# Mutating a minibinder against a gamma-glutamylcyclotransferase family protein

The target is a gamma-glutamylcyclotransferase family protein from Cytophagales.

Target sequence: MSEYLFTYGTLMKGFDNPFARILQDASEYAGDGHFPGLLYLVSWYPGAVYLEQNPSKVYGEIYKLSEQKELLKQLDEYEDVFEDEKESLYLRKVVPVTRTDGKIIHCWAYLYNQQVHDLPVIPEGDFKKISL

Starting minibinder sequence: GIAEFIELIRRLMRRVMREAENQRAEAERFERSPDNTPEGRRRLARRQRHRLKKLLIVVVDKLMRALDELIAEAQ

Modelled complex:
Amino acid sequence: MSEYLFTYGTLMKGFDNPFARILQDASEYAGDGHFPGLLYLVSWYPGAVYLEQNPSKVYGEIYKLSEQKELLKQLDEYEDVFEDEKESLYLRKVVPVTRTDGKIIHCWAYLYNQQVHDLPVIPEGDFKKISL
Amino acid sequence: GIAEFIELIRRLMRRVMREAENQRAEAERFERSPDNTPEGRRRLARRQRHRLKKLLIVVVDKLMRALDELIAEAQ
């Protein structure tokens, strides 16, 4: 069980919403990082898939969680993570994240769990570069 | 002030209305796609509900914070 969360979307620093604020209040920024995969533009928010051998990367921020159980419960509700994975819009999984200093940190991440074939890929893998 | 609060309501309502229009258009395209199966319709409904939920969370948050500011200004 990891104490870290990797986020690549609207929960990152600079986004003005109540769940980004909940994360900031219950965690400590632990650096930038990436994992191998593809980042899709789902709507005004993104979704990523983890692809171990993919040359593309998904970039984001790492947070060390102080009240992990309660925080993850709230984020799961926000991301429609359910016990039945078939019904879930995102899945919360542990993935190996490479931090910018090269260290591997195993983090929770919300991975998109719907069909992606009709979604635009964000080619840089970095939601901050296409959002304000 | 009250005028600024009313304009915020108008902006947020327009955003909600745009989402409703977008969901209608998405459903129309979906009806013509090969994904129009019982399972595909369930997946569409889940996506649309999720988008609307995320939007409403932001809308309600902005309104409540603006209302708190307006009340504080009146005191």

Every structure and binding outcome described here comes from computation, not from experimental measurement.

## Trial 1: Lysine 53 to alanine, aspartate 61 to lysine

The predicted binding call for lysine 53 to alanine with aspartate 61 to lysine is a large loss. Both positions lie on the binder's second helix. In the starting design, Lys53 forms a salt bridge with target Asp80 and hydrogen bonds to the backbone of target Glu77 and Tyr78. Binder Asp61 rests against target Pro18 and pairs with target Arg21.

The variant has no reliable placement on the target. Alanine cannot supply lysine's polar contacts, and a lysine at 61 would face another positive charge, so either mutation could be responsible. The starting design remains the running best.

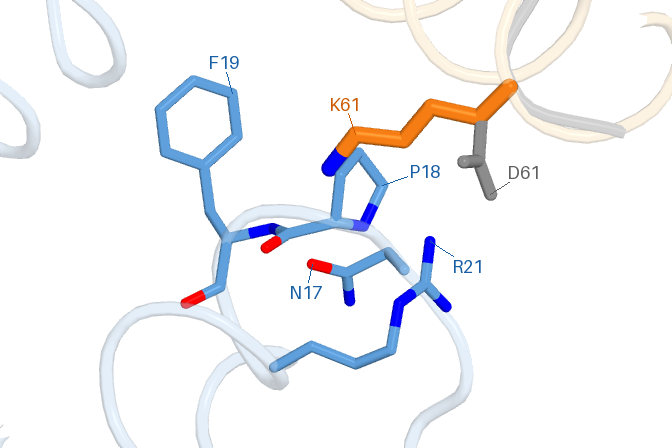
Aspartate 61 to lysine, laid onto the earlier design's pose, with the old side chain in gray, the new one in orange, and target Asn17, Pro18, Phe19 and Arg21 in blue. The close-ups each come from a single predicted structure, whose polar contacts are dashed; the discussion ignores those that don't recur across predictions.

## Trial 2: Arginine 43 to tyrosine, arginine 47 to asparagine

Here's what arginine 43 to tyrosine and arginine 47 to asparagine do to this binder: they leave predicted affinity about the same. Both arginines, on the second helix, only graze the target. Tyr43 now lies against target Gln114 and Asn47 hydrogen bonds to target Tyr112, while binder Arg46 loses contact with target Leu89. These changes may offset one another, and neither mutation is kept.

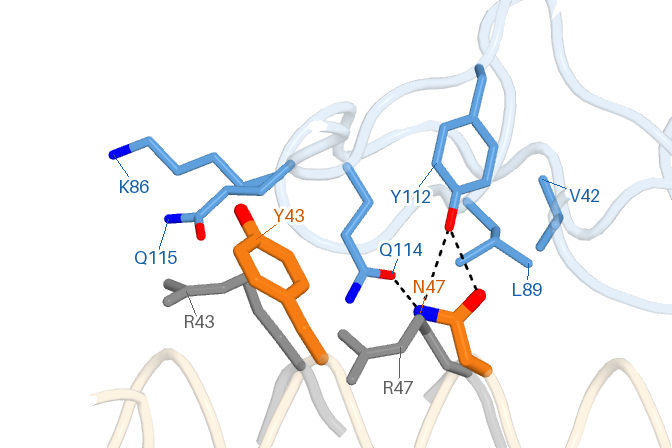
Arginine 47 to asparagine and arginine 43 to tyrosine, with target Val42, Leu89, Tyr112, Gln114 and Gln115.

## Trial 3: Aspartate 35 to glutamate, aspartate 61 to glutamate

In this binder, aspartate 35 to glutamate plus aspartate 61 to glutamate sharply reduces predicted binding. Binder Asp35 sits in a loop near the like-charged target Asp118, while binder Asp61 bridges to target Arg21. Each mutation preserves the charge and adds just one methylene group, yet no convincing complex emerges. Side-chain length therefore seems to matter at one or both positions. The pair is dropped.

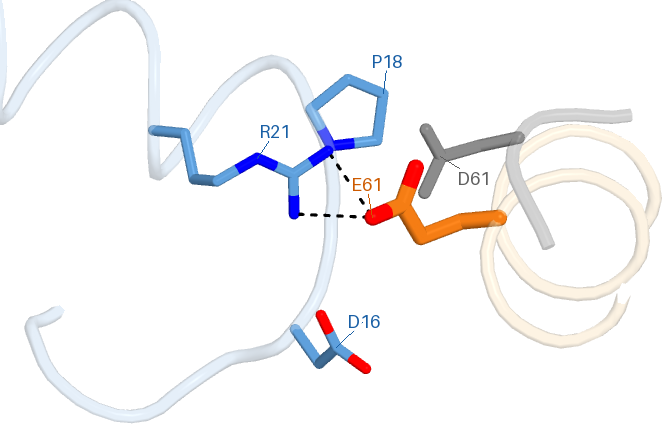
Aspartate 61 to glutamate, with target Asp16, Pro18 and Arg21.

## Trial 4: Histidine 50 to asparagine, leucine 55 to methionine

Swapping histidine 50 to asparagine and leucine 55 to methionine is expected to leave an about equally good binder. His50, midway along the second helix, nestles among target Tyr45, Glu79, Asp80 and Leu89 and hydrogen bonds to that aspartate. Asn50 retains the hydrogen bond and the Leu89 contact, which may be why the smaller residue is tolerated.

Binder Met55 only brushes target Trp44, as the leucine does, and binder Arg46 comes off target Leu89. The running best is unchanged.

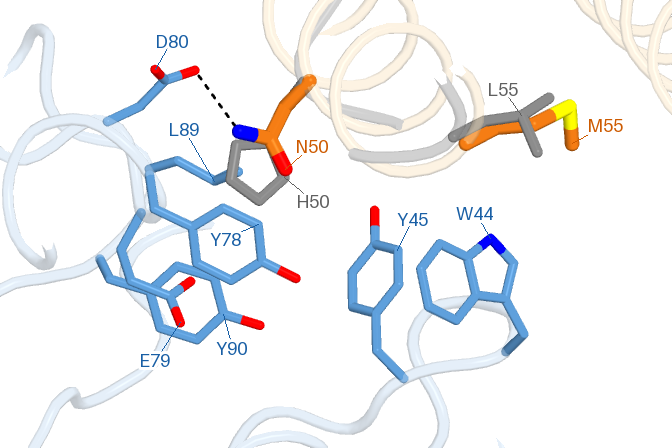
Histidine 50 to asparagine and leucine 55 to methionine, with target Trp44, Tyr45, Glu79, Asp80 and Leu89.

## Trial 5: Arginine 43 to threonine

In terms of predicted binding, arginine 43 to threonine is a step backward from the running best. Binder Arg43 has glancing contact with target Gln114 and Gln115, and the shorter threonine skims only Gln114. Binder Arg46 also leaves target Leu89, but that happens without a net penalty in trials 2 and 4. The contacts do not clearly explain this loss, and the mutation is discarded.

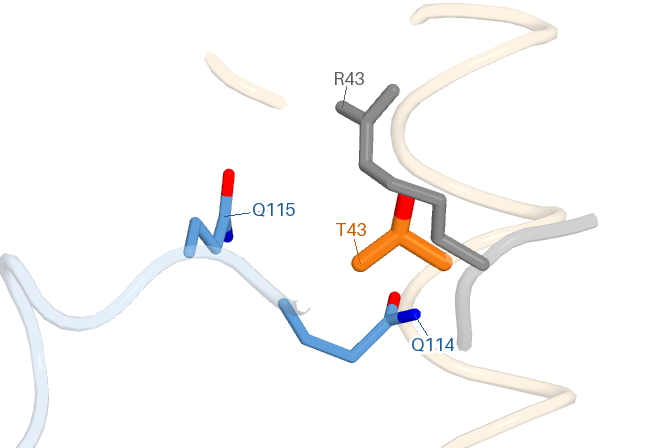
Arginine 43 to threonine, with target Gln114 and Gln115.

## Trial 6: Lysine 53 to glutamate

Put simply, lysine 53 to glutamate is predicted to make this binder stick less tightly. The lysine's ammonium group suits both target Asp80 and the nearby backbone oxygens. Glutamate brings the opposite charge, cannot donate those hydrogen bonds, and finds no lasting partner.

The whole binder shifts. Its Arg11, Arg15 and Arg18 meet target Leu132, Trp44 and Ser43, respectively, while its Arg46 stops packing against target Glu87 and Leu89 and its His50 leaves target Tyr45. The new contacts apparently fail to compensate, so Lys53 stays.

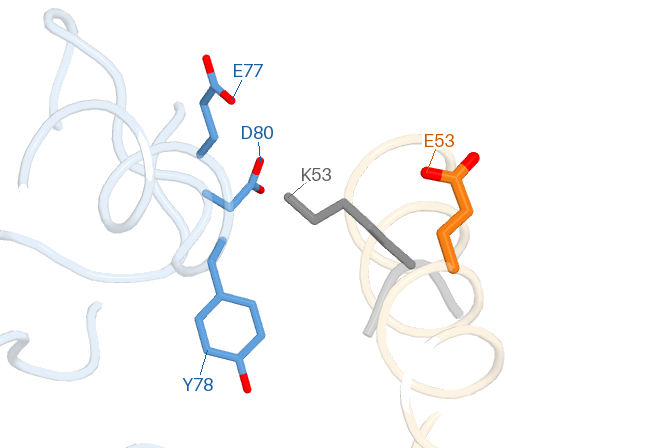
Lysine 53 to glutamate, with target Glu77, Tyr78 and Asp80.

## Trial 7: Lysine 54 to alanine, aspartate 61 to serine

The computed binding call for lysine 54 to alanine with aspartate 61 to serine is a heavy loss. Binder Lys54 lays its long side chain against target Trp44, Tyr45 and Tyr78 and forms a salt bridge with target Glu79. Alanine is too short for the first role and lacks the charge for the second, while serine at 61 offers no charge to target Arg21. The variant cannot be placed with confidence, and the cost cannot be divided between the mutations. Neither is carried forward.

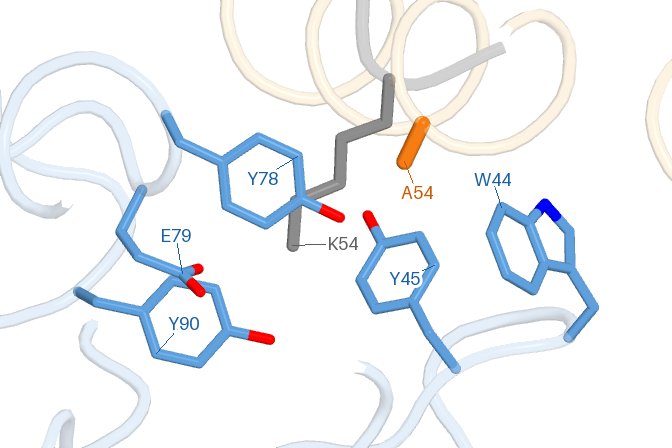
Lysine 54 to alanine, with target Trp44, Tyr45, Tyr78, Glu79 and Tyr90.

## Trial 8: Isoleucine 57 to leucine

Here's what isoleucine 57 to leucine does: it lowers predicted affinity. Ile57, on the binder's second helix, covers a hydrophobic patch made of target Pro18, Phe19 and Tyr78. Leucine keeps the aromatic contacts but misses the proline. It is the same size as isoleucine and branches farther from the backbone, which suggests that this patch is sensitive to shape. Ile57 stays.

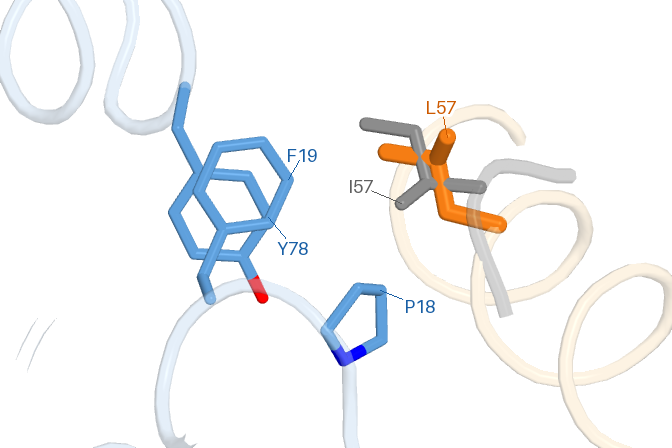
Isoleucine 57 to leucine, with target Pro18, Phe19 and Tyr78.

## Trial 9: Isoleucine 57 to methionine

In this binder, isoleucine 57 to methionine reduces modelled binding. The flexible, unbranched methionine reaches target Phe19 and Tyr78 but, like leucine, gives up target Pro18. Isoleucine's branch close to the backbone probably helps it cover the whole patch. The starting design is still the running best.

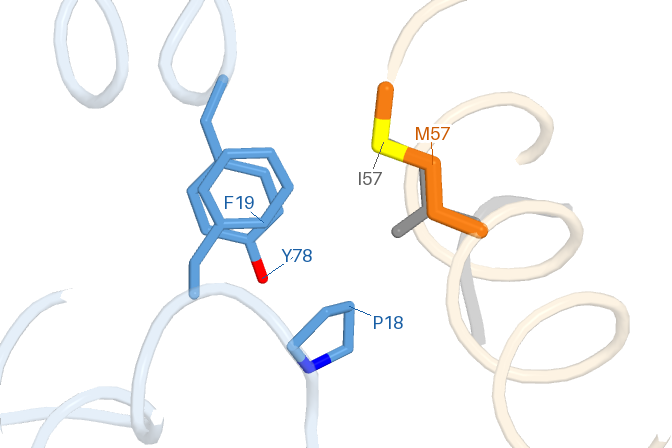
Isoleucine 57 to methionine, with target Pro18, Phe19 and Tyr78.

## Trial 10: Lysine 53 to valine

Swapping lysine 53 to valine is expected to leave a much weaker binder, with no dependable bound arrangement. Short, nonpolar valine can reproduce neither the salt bridge to target Asp80 nor the hydrogen bonds to the target backbone. Because this mutation comes alone, it points to Lys53 as a likely anchor, and the lysine is retained.

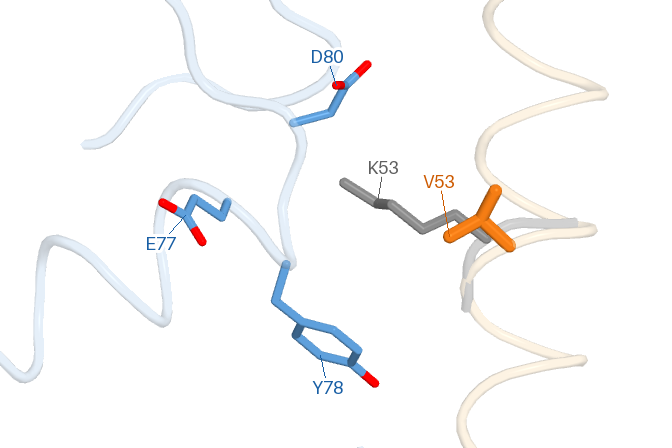
Lysine 53 to valine, with target Glu77, Tyr78 and Asp80.

## Trial 11: Arginine 46 to glutamate

In terms of computed binding, arginine 46 to glutamate falls behind the running best. Arg46, on the binder's second helix, leans on target Glu87 and Leu89 and forms a salt bridge with the former. Glu46 loses those contacts and puts a negative charge beside target Glu87. Turning attraction into repulsion plausibly explains the result, and the mutation is dropped.

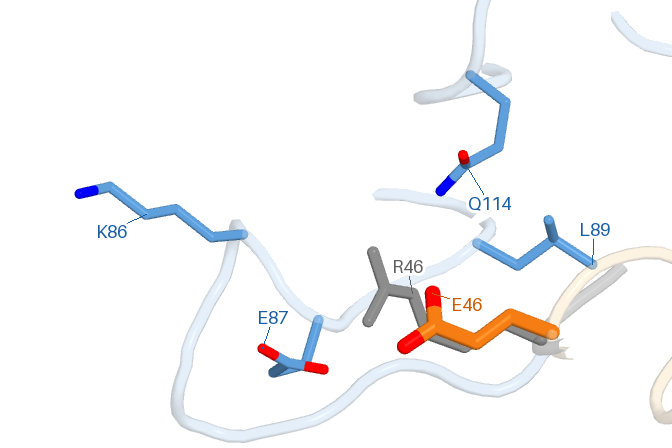
Arginine 46 to glutamate, with target Lys86, Glu87, Leu89 and Gln114.

## Trial 12: Arginine 43 to glutamine, lysine 62 to glutamine

Put simply, with arginine 43 to glutamine and lysine 62 to glutamine, the binder is predicted to stick about as before. Gln43 makes only faint contact with target Gln114. Farther along the same helix, Gln62 gives up the lysine's salt bridge to target Asp16. A new bridge between binder Arg49 and target Asp80 may make up the difference. Neither mutation is kept.

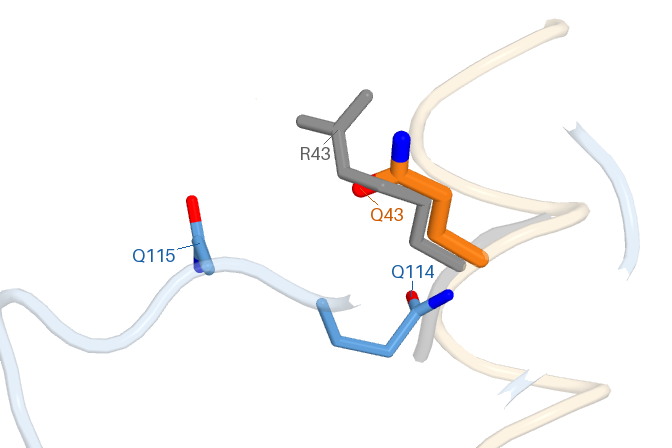
Arginine 43 to glutamine, with target Gln114 and Gln115.

## Trial 13: Aspartate 35 to threonine, arginine 65 to tryptophan

The predicted binding call for aspartate 35 to threonine with arginine 65 to tryptophan is a loss. Both original residues sit near like charges: binder Asp35 by target Asp118, and binder Arg65 by target Arg21. But Arg65, late in the second helix, also packs against that arginine and bridges to target Asp16.

Neither replacement holds a stable contact. The lost interactions may outweigh any relief from repulsion, though the two mutations cannot be judged separately. The running best stands.

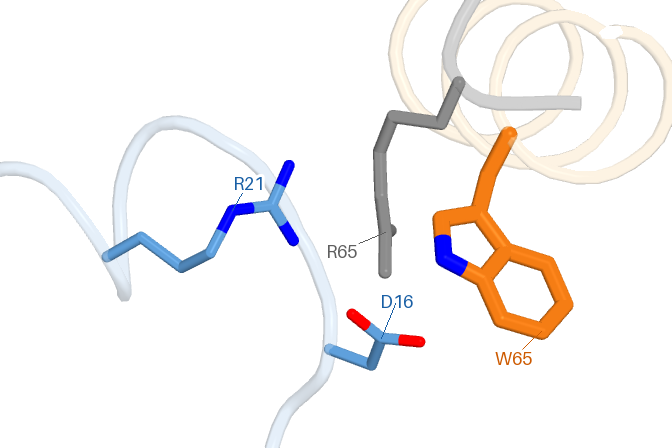
Arginine 65 to tryptophan, with target Asp16 and Arg21.

## Trial 14: Arginine 43 to glutamate

Here's what arginine 43 to glutamate does to this binder: it raises predicted affinity. Where arginine only skims the target loop carrying Gln114 and Gln115, glutamate settles against both residues and hydrogen bonds to the backbone and side chain of Gln115.

Nearby binder residues engage too. Asp35 hydrogen bonds to target His117, Arg47 bridges to target Asp118, and Arg46 trades its contact with target Leu89 for a hydrogen bond to target Gln114. Tyrosine, threonine and glutamine also remove the positive charge at 43, with no gain in their trials, so the benefit probably comes from the carboxylate as a hydrogen bond acceptor. This variant becomes the running best.

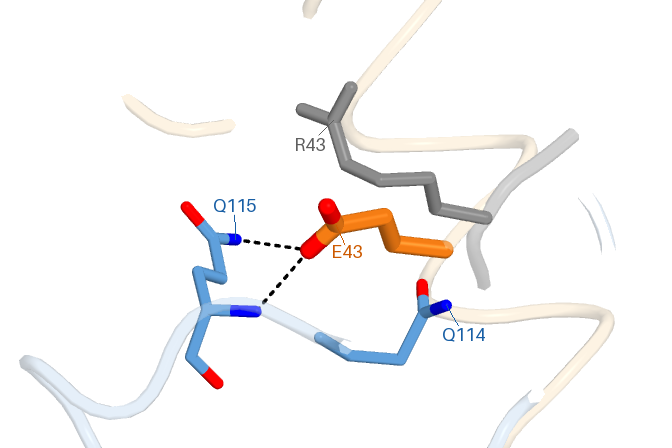
Arginine 43 to glutamate, with target Gln114 and Gln115.

## Trial 15: Glutamate 39 to glutamine, valine 58 to alanine

In this binder, glutamate 39 to glutamine together with valine 58 to alanine boosts predicted binding. Both are on the second helix. Position 39 has no persistent target contact before or after, and Ala58 loses valine's light touch on target Asn17 and Trp44.

Binder Asp35 now packs against target His117, but binder Glu43 loses its hydrogen bond to the side chain of target Gln115, as does binder Arg46 with target Gln114. These contacts offer no clear reason for the gain. Both mutations enter the running best, without individual credit.

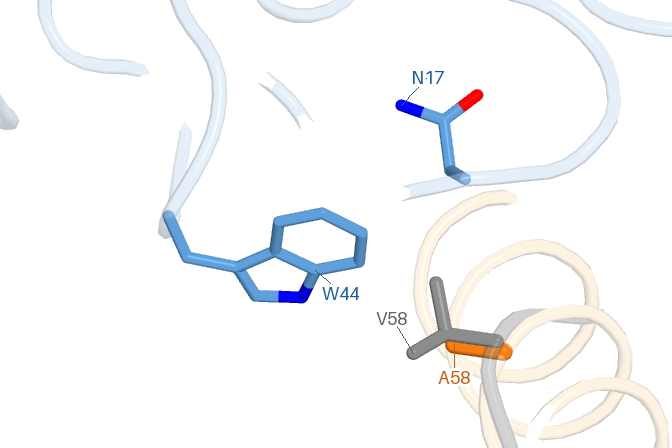
Valine 58 to alanine, with target Asn17 and Trp44.

## Trial 16: Lysine 53 to leucine

Swapping lysine 53 to leucine is expected to leave a far weaker binder, and its position on the target becomes uncertain. Leucine is longer than valine and better suited to a helix, yet it too has nothing polar to offer target Asp80 or the backbone of target Glu77 and Tyr78. This supports the idea that lysine's charged tip is what matters. The mutation is discarded.

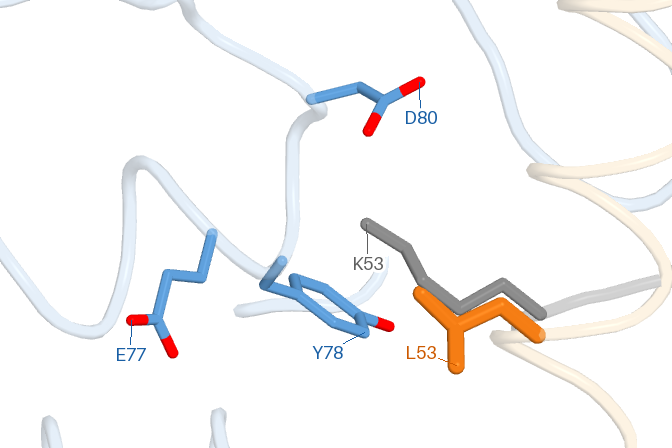
Lysine 53 to leucine, with target Glu77, Tyr78 and Asp80.

## Trial 17: Glutamate 43 to arginine, histidine 50 to tyrosine

In terms of predicted binding, glutamate 43 to arginine with histidine 50 to tyrosine is a long step backward from the running best. Restoring Arg43 removes the hydrogen bond to the backbone of target Gln115, and binder Asp35 parts from target His117 and Asp118. Binder Tyr50 touches the same residues as histidine, but hydrogen bonds to target Glu79 instead of Asp80.

Trial 14 suggests that the reversal at 43 contributes, while the tyrosine's share is unknown. Neither mutation is kept.

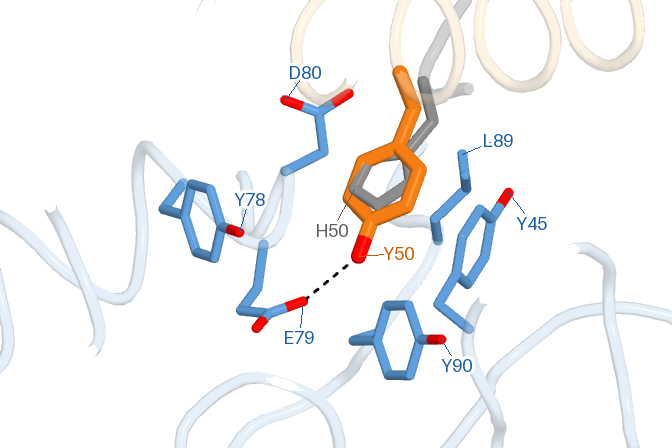
Histidine 50 to tyrosine, with target Tyr45, Tyr78, Glu79, Asp80, Leu89 and Tyr90.

## Trial 18: Arginine 51 to glycine

Put simply, arginine 51 to glycine is predicted to make this binder stick more tightly. Binder Arg51 lies against target Ser43 and Tyr45. With that side chain gone, Gly51 hydrogen bonds through its backbone to target Trp44.

The backbone of binder Arg47 also gains a hydrogen bond to target Tyr45, and binder Leu55 and Lys62 settle against target Trp44 and Asp16, respectively. In exchange, binder Lys54 loses target Tyr45 and binder Ile57 loses target Tyr78. Glycine usually destabilizes a helix, but here it may make room for the target's aromatic side chains to reach the binder's backbone. The mutation is kept.

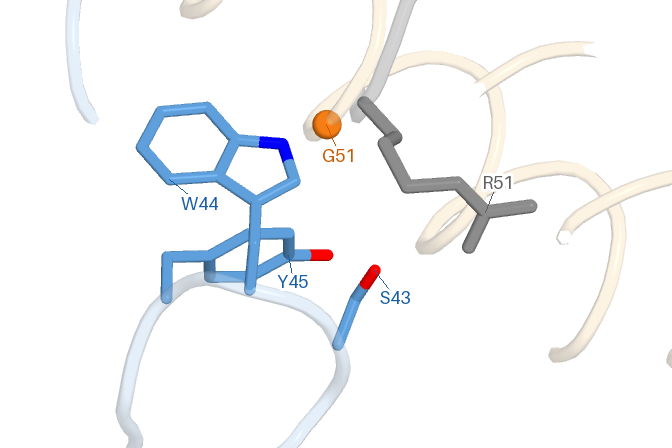
Arginine 51 to glycine, with target Ser43, Trp44 and Tyr45.

## The overall best design

The trial 18 variant is the overall best, with far better predicted binding than the start and a confidently modelled interface. It carries glutamate 39 to glutamine, arginine 43 to glutamate, arginine 51 to glycine and valine 58 to alanine.

Final sequence: GIAEFIELIRRLMRRVMREAENQRAEAERFERSPDNTPQGRRELARRQRHGLKKLLIAVVDKLMRALDELIAEAQ

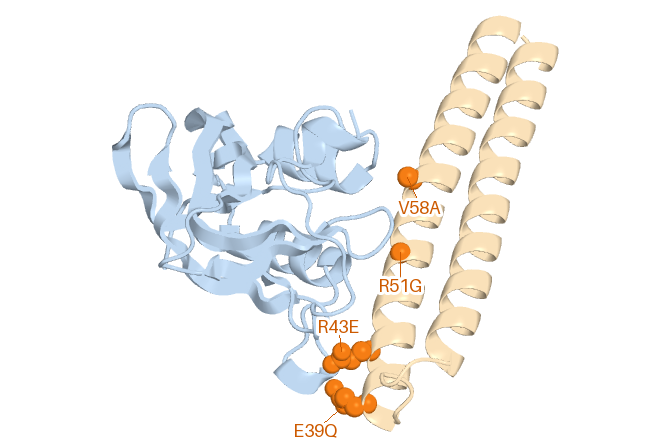
The whole final complex, with the target in pale blue, the binder in pale orange and the side chains that differ from the start as orange spheres.

## What this target wants from a binder

The predictions favor a helix that presents positive charges to the target's acidic residues: binder Lys53 to target Asp80, Arg46 to target Glu87, and Lys54 to target Glu79. Single mutations support the first two. Lys54 is tested only in a pair, as are binder Asp61 and Arg65, which appear to suit target Arg21 and Asp16.

Elsewhere on the binder, they favor isoleucine at 57 against target Pro18 and Phe19, glutamate at 43 beside target Gln114 and Gln115, and glycine at 51 next to target Trp44. Position 50 seems to suit a polar side chain that hydrogen bonds to target Asp80. Binder Gln39 and Ala58 are favored together, for unclear reasons.

The predictions argue against nonpolar or acidic residues at binder position 53, glutamate at 46 and threonine at 43. Even conservative mutations deserve caution: leucine or methionine at 57 lowers predicted binding, and lengthening both binder Asp35 and Asp61 to glutamate lowers it sharply.